# A minibinder for a Flavobacteriales pyrophosphokinase

A tyrosine marks one end of this binding site, on a target helix beside a loop carrying glycine and aspartate. The target is 2-amino-4-hydroxy-6-hydroxymethyldihydropteridine pyrophosphokinase, a folate biosynthesis enzyme, from a Flavobacteriales bacterium. The 64-residue binder meets it with an N-terminal loop and two helices. All structures and outcomes here are computed rather than measured, and real binding may differ.

Target sequence: MNIIYIQIGSNMGDRISYINNSMQQIEDKLGEISNSSKIYESSPWGNINQGNFLNSVIKVESDLDAFKTLKILQEIEENLGRKRIQKWGERCIDLDILFFNNHIIDSKNLTVPHPYIQDRNFVLIPLNEIASTFNHPTLKKDIFALLNDCTDKEEVSIYEI

Starting binder: QVIRFEEMTPEELAEASGQFLAFFLRKMGKAKGRETFERFEDQARLALVEYLKALRKIEEKEAQ

Co-folded model of the target and the binder:
Amino acid sequence: MNIIYIQIGSNMGDRISYINNSMQQIEDKLGEISNSSKIYESSPWGNINQGNFLNSVIKVESDLDAFKTLKILQEIEENLGRKRIQKWGERCIDLDILFFNNHIIDSKNLTVPHPYIQDRNFVLIPLNEIASTFNHPTLKKDIFALLNDCTDKEEVSIYEI
Amino acid sequence: QVIRFEEMTPEELAEASGQFLAFFLRKMGKAKGRETFERFEDQARLALVEYLKALRKIEEKEAQ
């Protein structure tokens, strides 16, 4: 049984439906979602009036290894309309492995823990909501301490109906 | 096949959103602790809003 923290993001289309469908597929294909943060909204330029990124972090319990996990997440992204319309910007869904147990993986196709977690409020805030005492295996600080030390000024707020 | 919610009919959206709602209601029933229950409840509320929007579109279409 492995504990996996996954970031789920969407910045185009029916963002909530993409997030919700990805969670259904993750539970069906990967493992049980034992916890989920609230959905947060962030602006790529500090401006919240257009194109805002919605973000959530989930805790998943799975018997699958990290590379199988990556393959499944990539298949879900493809299934959910990850179009190669343009080389930047629009993403119906992004699924990223933040942590896989306390493992350190540094391969061509997979880096775990996900790089630069400590620099991103839109990752740390939802992660802190559900995993505040989790110890980052290379930085040797828990998520609460990483959030407190983070200097990112990106505005992040709870998504409201 | 690629799923694009923006291309779905209201009937397809209602079916999808209804499945999301049912999913999150089940997660609430299994949730360990009040905070986890409330987080899944929030997602169930979002799914319900989308479901009701889709039902209203079906009603408007049939009223024409």

Each step makes substitutions in the reference, the top-ranked design up to that point, and is compared with it.

## The binder's loop and the start of helix 2

Step 1. Binding affinity following Phe5Leu is predicted to be far lower. The binder's Phe5 lies against target Asp14, Ser17, Tyr18 and Asn21, whereas the leucine variant cannot be placed reliably on the target. A flat ring probably covers this patch better than a smaller, branched side chain. Phe5 stays.

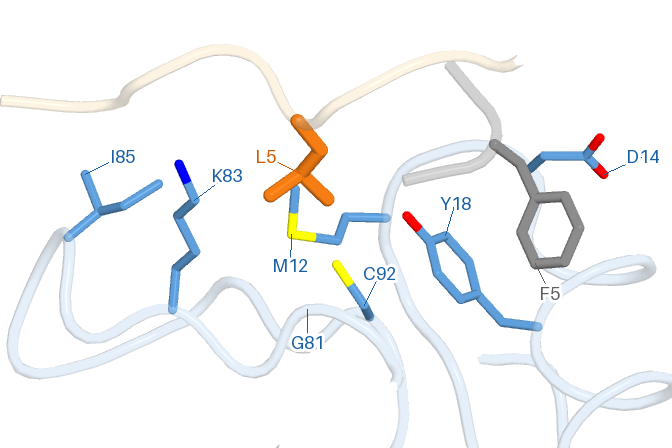
Phe5Leu superposed on the reference near target Asp14, Tyr18 and Gly81, with the old side chain gray, the new one orange and target residues blue. Throughout, dashed lines are the polar contacts of just the one model drawn; the text follows the consensus of the predictions, so the two can differ.

Step 2. Note re Arg4Asn, Thr36Val and Arg39Asn: together they are expected to weaken affinity greatly. In the reference, Arg4 sits near the like-charged target Lys83, Thr36 hydrogen-bonds to target Asn35, and Arg39 reaches Asn35 and forms a salt bridge with target Glu129. The variant has no dependable binding mode. Losing polar bonds may outweigh any relief of repulsion, but the effects cannot be separated, and none of the substitutions is kept.

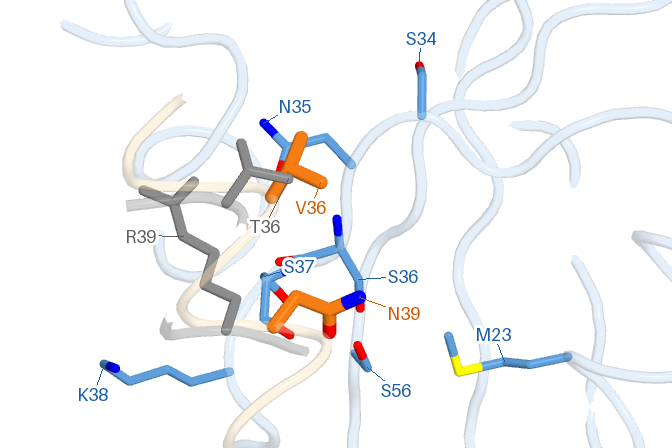
Arg39Asn and Thr36Val superposed on the reference near target Ser34, Asn35, Ser36 and Ser37.

## Helix 1 and the loop backbone

Step 3. If Phe23Tyr is introduced, modelled binding weakens sharply. Phe23, in binder helix 1, rests on target Met23, Gln24 and Glu27. Tyrosine adds a hydrogen bond to Glu27 but leaves Met23. Elsewhere, binder Glu6 loses target Gly13 and Asp14, and binder Gln19 loses its backbone bond to Gln24. These wider losses may matter more than the hydroxyl itself. The reference stands.

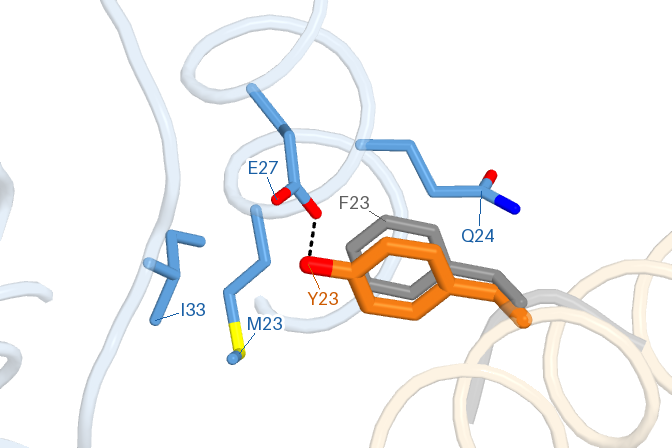
Phe23Tyr with target Met23, Gln24, Glu27 and Ile33.

Step 4. Predicted affinity after Ile3Leu turns out much lower. The binder's Ile3 pairs backbone to backbone with target Asn79 and lies against Asn79 and Leu80. With leucine the binder docks differently, and this backbone pairs with target Arg84 and Gln86 instead. Isoleucine's β-branching favors extended backbones, which may help hold the original pairing. Ile3 is retained.

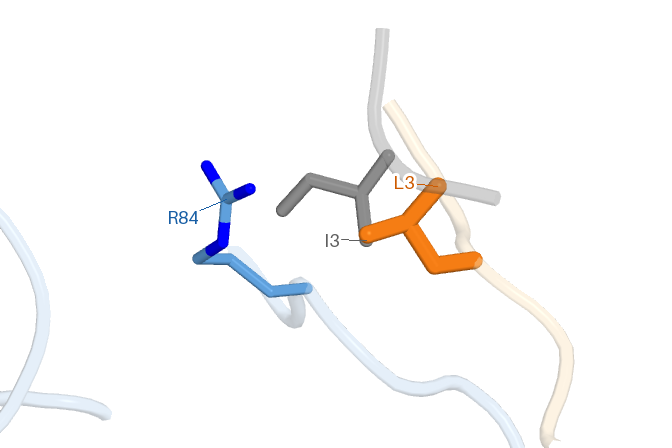
Ile3Leu beside target Arg84, with the reference binder superposed on the variant.

## Helix 2 along the target's strands

Step 5. Note re Leu46Phe: it improves predicted affinity. Leu46, in binder helix 2, occupies a hydrophobic patch formed by target Ile16, Tyr159 and Ile161. Phenylalanine keeps those contacts and also reaches target Ile39, while binder Phe5 gains a backbone hydrogen bond to Tyr18. Fuller coverage of nonpolar surface is a plausible cause. This variant becomes the reference.

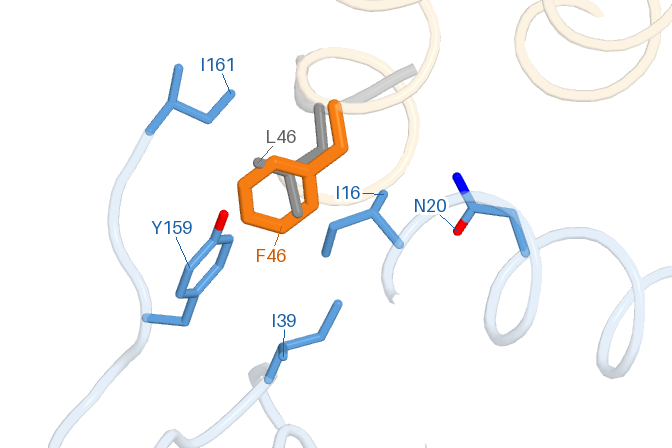
Leu46Phe with target Ile16, Ile39, Tyr159 and Ile161.

Step 6. With Arg39Asn introduced alone, binding is expected to weaken considerably. The binder's Arg39 hydrogen-bonds to target Asn35 and pairs its charge with Glu129. Asparagine gives up these links for neutral hydrogen bonds to Glu129, Lys38 and the Ser36 backbone, and binder Gln1 and Ile3 lose some hold on target Asn79. The short amide appears to fill this space poorly despite its new bonds. Arg39 stays.

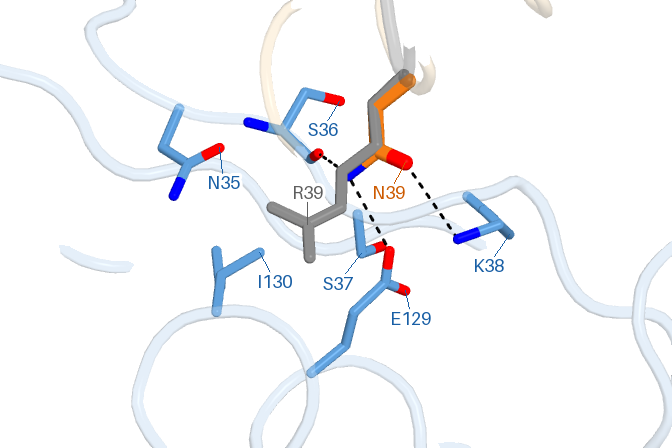
Arg39Asn with target Asn35, Ser36, Lys38 and Glu129.

## The target helix around Asn20

Step 7. Computed affinity following Phe20Gln is far lower. The ring of binder Phe20 spreads across target Ser17, Asn20, Asn21 and Gln24. The binder docks differently with glutamine, which only grazes target Ile16, Asn20 and Ile39. Although this surface is polar, it seems to prefer a broad ring to a flexible amide. The substitution is dropped.

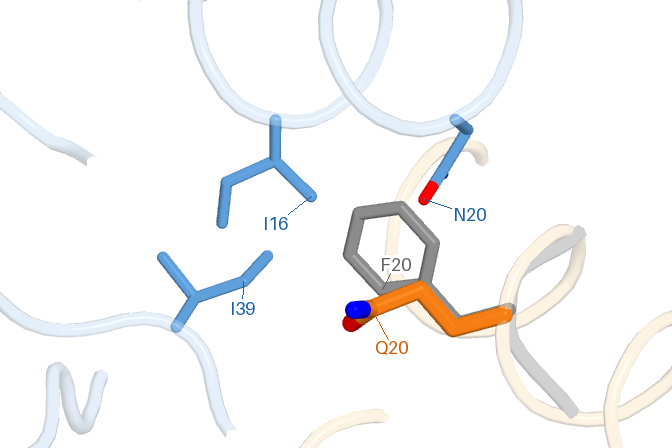
Phe20Gln near target Ile16, Asn20 and Ile39, with the reference binder superposed on the variant.

Step 8. Note re Glu6Asp, Ser17His and Gln43Phe: the combination is predicted to weaken affinity severely. In the reference, binder Glu6 hydrogen-bonds to target Tyr18 and the Asp14 backbone, binder Ser17 has no lasting target contact, and Gln43 bonds to target Asn20 while touching Ile39. No reliable complex emerges for the variant, so contacts cannot identify the cause. The reference is unchanged.

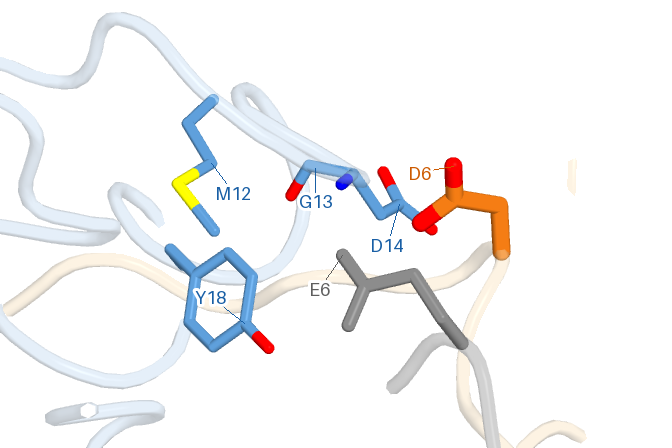
Glu6Asp superposed on the reference near target Gly13, Asp14 and Tyr18.

Step 9. If Glu6Asp, Gln43Phe and Phe46Ile are introduced together, modelled binding improves. Asp6 preserves the hydrogen bonds to target Tyr18 and the Asp14 backbone. Phe43 trades the bond to Asn20 for nonpolar contact with target Met23 and still touches Ile39. Ile46 releases Ile39 but holds Ile16, Tyr159 and Ile161. Binder Val2 loses contact with target Gly81, and binder Glu50 no longer sits near the like-charged Asp14.

No single substitution can be credited, and all three enter the reference. The difference from step 8 suggests that Ser17His was harmful there, or that Phe43 needs a smaller neighbor at position 46.

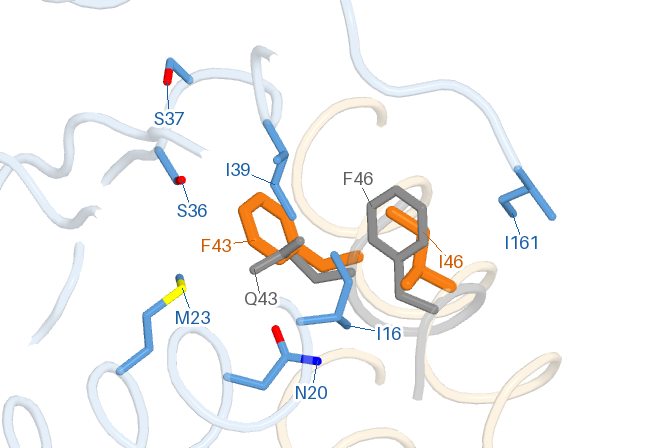
Phe46Ile and Gln43Phe with target Ile16, Asn20, Met23, Ile39 and Ile161.

## The acidic pair and the Tyr18 patch

Step 10. Binding affinity following Lys27Arg is expected to be much lower. The binder's Lys27 forms salt bridges with target Glu27 and Glu32 and hydrogen-bonds to the Ile33 backbone. Arginine holds no persistent contact, the binder shifts, and Gln19, Arg39 and Ile46 also lose interactions. Since the charge is the same, the fit of lysine's compact ammonium group is probably what matters. Lys27 stays.

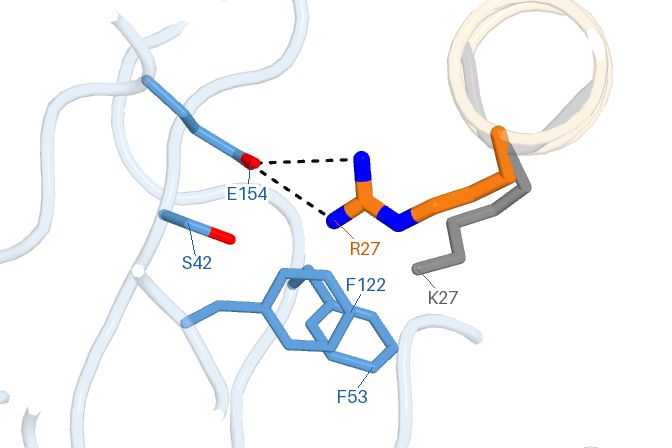
Lys27Arg with target Ser42, Phe53, Phe122 and Glu154, and the reference binder superposed on the variant.

Step 11. Note re Phe5Met: it greatly weakens predicted affinity. The reference's Phe5 covers target Asp14, Ser17, Tyr18 and Asn21, and its backbone bonds to Tyr18. The methionine variant has no trustworthy placement. As with leucine, hydrophobicity without a ring seems insufficient, and Phe5 is kept.

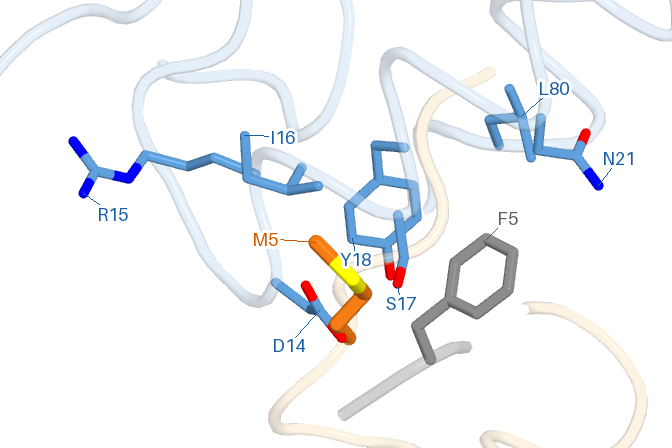
Phe5Met superposed on the reference near target Asp14, Ser17, Tyr18 and Asn21.

Step 12. If Asp6Gly is introduced, binding is predicted to weaken drastically. The binder's Asp6 touches target Gly13 and hydrogen-bonds to Tyr18 and the Asp14 backbone. With glycine, the complex cannot be modelled with confidence. Removing the carboxylate and making the loop more flexible could each contribute. Asp6 remains.

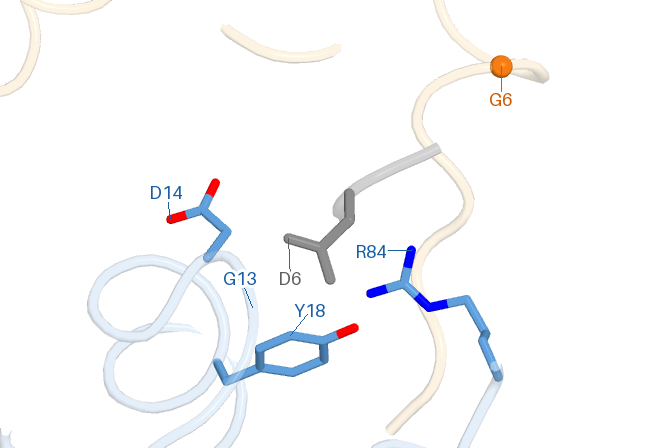
Asp6Gly superposed on the reference near target Gly13, Asp14 and Tyr18.

## The flanks of the binder helices

Step 13. Modelled affinity following Asp42Tyr turns out higher. Asp42, in helix 2, only brushes target Lys38. Tyrosine lies against Lys38, Ile39 and Ile158 and hydrogen-bonds to the backbones of Ile39 and Tyr159. The binder's loop also moves closer to target Gly81, with Val2 touching it and Ile3 bonding to its backbone, while some Asn79 contacts lapse. A polar ring seems suited to this mix of nonpolar surface and exposed backbone. Tyr42 joins the reference.

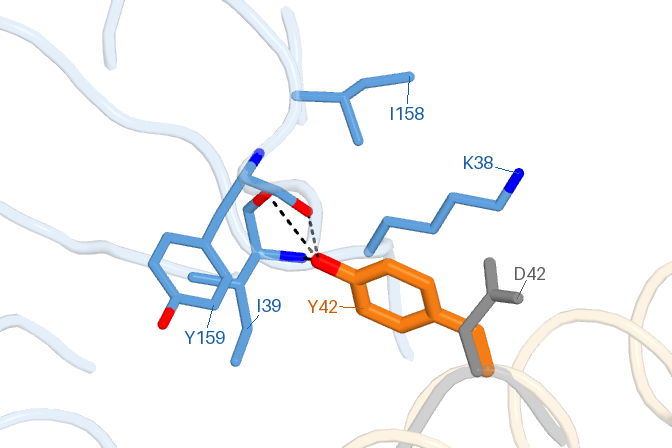
Asp42Tyr with target Lys38, Ile39, Ile158 and Tyr159.

Step 14. Note re Phe23Tyr, on the current reference: it leaves predicted affinity about as it is. Tyrosine again bonds to target Glu27, and this time it keeps Met23 as well as Gln24. Binder Lys27 loses its salt bridge to Glu32, and Tyr42 leaves Ile158. The cost in step 3 evidently depends on the surrounding design, but the hydroxyl brings no net gain in either setting. Phe23 stays.

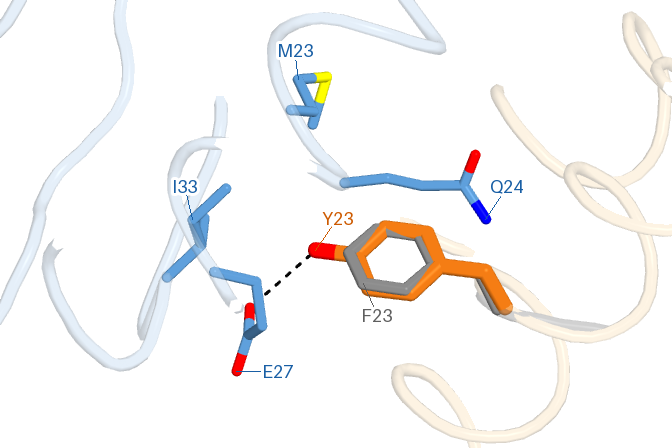
Phe23Tyr with target Met23, Gln24, Glu27 and Ile33.

Step 15. If Arg39His is introduced, binding is expected to stay about the same. Histidine replaces the salt bridge to target Glu129 with a hydrogen bond, bonds to the Ser36 backbone and touches Lys38. Binder Glu35 takes over bonding to target Asn35, and the loop regains Asn79 contacts. The salt bridge thus appears dispensable here. Asparagine makes similar local contacts in step 6, so these alone do not explain the contrast; ring size or the changed background may. Arg39 is retained.

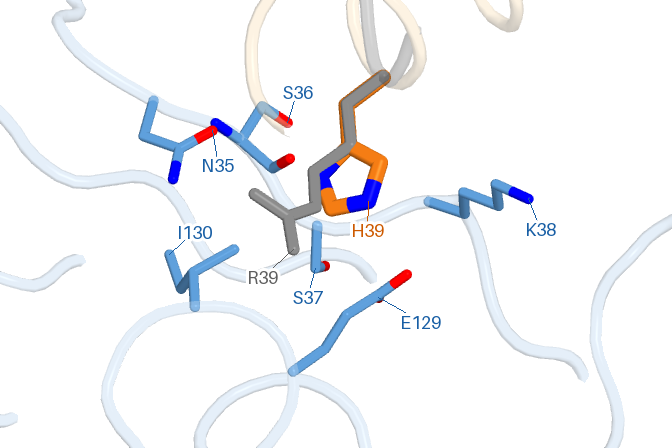
Arg39His with target Asn35, Ser36, Lys38 and Glu129.

Step 16. Computed affinity following Tyr42His is essentially unchanged. Histidine keeps the contacts with target Lys38 and Ile39, including the backbone bond, but no longer reaches Ile158 or Tyr159. The binder's loop trades its Gly81 backbone bond for Asn79 contacts. The grip on Lys38 and Ile39, shared by both rings, may be the important part. Tyr42 stays.

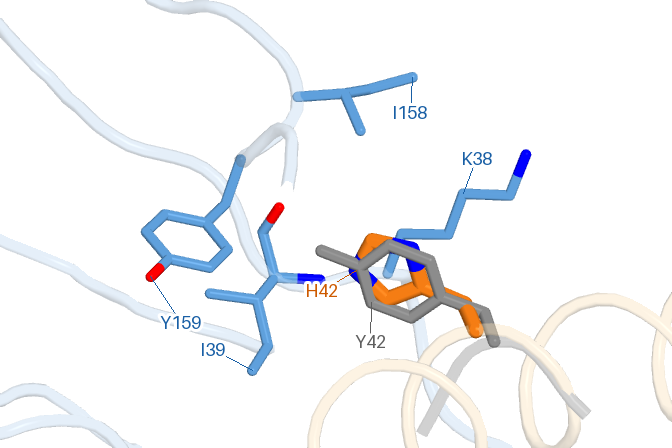
Tyr42His with target Lys38, Ile39, Ile158 and Tyr159.

## The loop tip and helix 1

Step 17. Note re Val2Ala: it makes little difference to predicted affinity. The binder's Val2 rests on target Gly81. Alanine only skims Glu78, Asn79 and Gly81, while Ile3 regains contact with Asn79. This peripheral side chain seems to contribute little, and the reference keeps Val2.

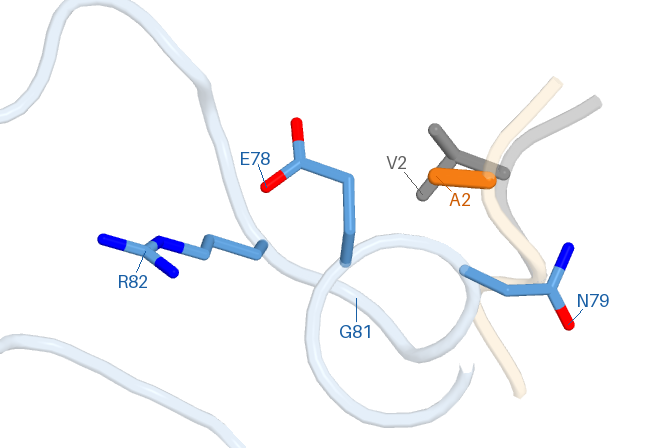
Val2Ala with target Glu78, Asn79, Gly81 and Arg82.

Step 18. If Phe5Gln, Gln19Arg and Phe20Thr are introduced together, modelled binding weakens greatly. Gln5 has no stable contact where phenylalanine covered the Tyr18 patch. Arg19 loses the backbone bond to target Gln24 and hardly meets it. Thr20 touches Asn20 and bonds to Gln24 but leaves Ser17 and Asn21. The binder's loop also loses interactions with Asn79, Leu80 and Gly81. Removing the rings is the likely cause, in line with steps 1, 7 and 11, though the shares are unknown. None is kept.

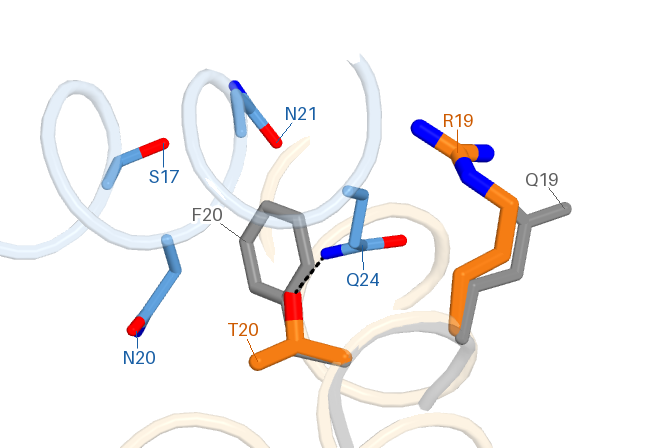
Phe20Thr and Gln19Arg with target Ser17, Asn20, Asn21 and Gln24.

## What the target wants from a binder

The best design overall comes from step 13 and differs from the start by Glu6Asp, Asp42Tyr, Gln43Phe and Leu46Ile. Its interface is modelled with confidence, and it is predicted to bind far better than the starting binder.

Final binder: QVIRFDEMTPEELAEASGQFLAFFLRKMGKAKGRETFERFEYFARIALVEYLKALRKIEEKEAQ

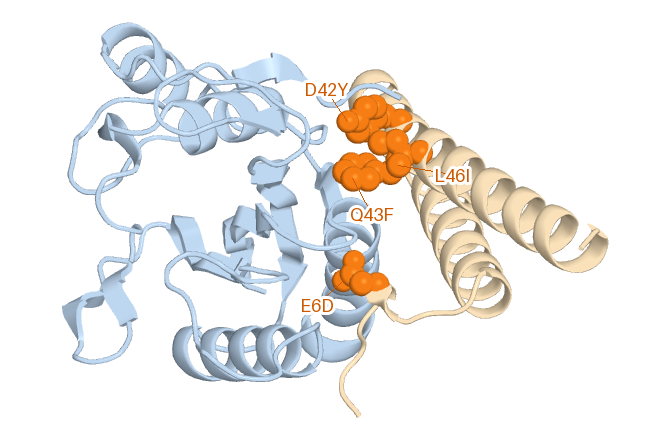
The whole final complex, with the target pale blue, the binder pale orange and side chains that differ from the start as orange spheres.

In the binder's loop, the predictions favor isoleucine at position 3 against target Asn79 and Leu80, phenylalanine at 5 on the Tyr18 patch, and a carboxylate at 6 bonded to Tyr18 and the Asp14 backbone. Position 2 tolerates a smaller side chain.

In helix 1, they favor phenylalanines at 20 and 23 across the target helix, and lysine at 27 between target Glu27, Glu32 and the Ile33 backbone.

In helix 2, they favor arginine or histidine at 39 facing target Glu129, and tyrosine or histidine at 42 against Lys38 and Ile39. Hydrophobic side chains at 43 and 46 cover target Met23, Ile39, Ile16, Tyr159 and Ile161, although Phe43 and Ile46 are supported only as a set with Asp6.

The predictions argue against removing the rings at binder positions 5 and 20, and against glycine at 6 or asparagine at 39. They also disfavor the seemingly conservative Ile3Leu and Lys27Arg, each of which moves the binder on the target.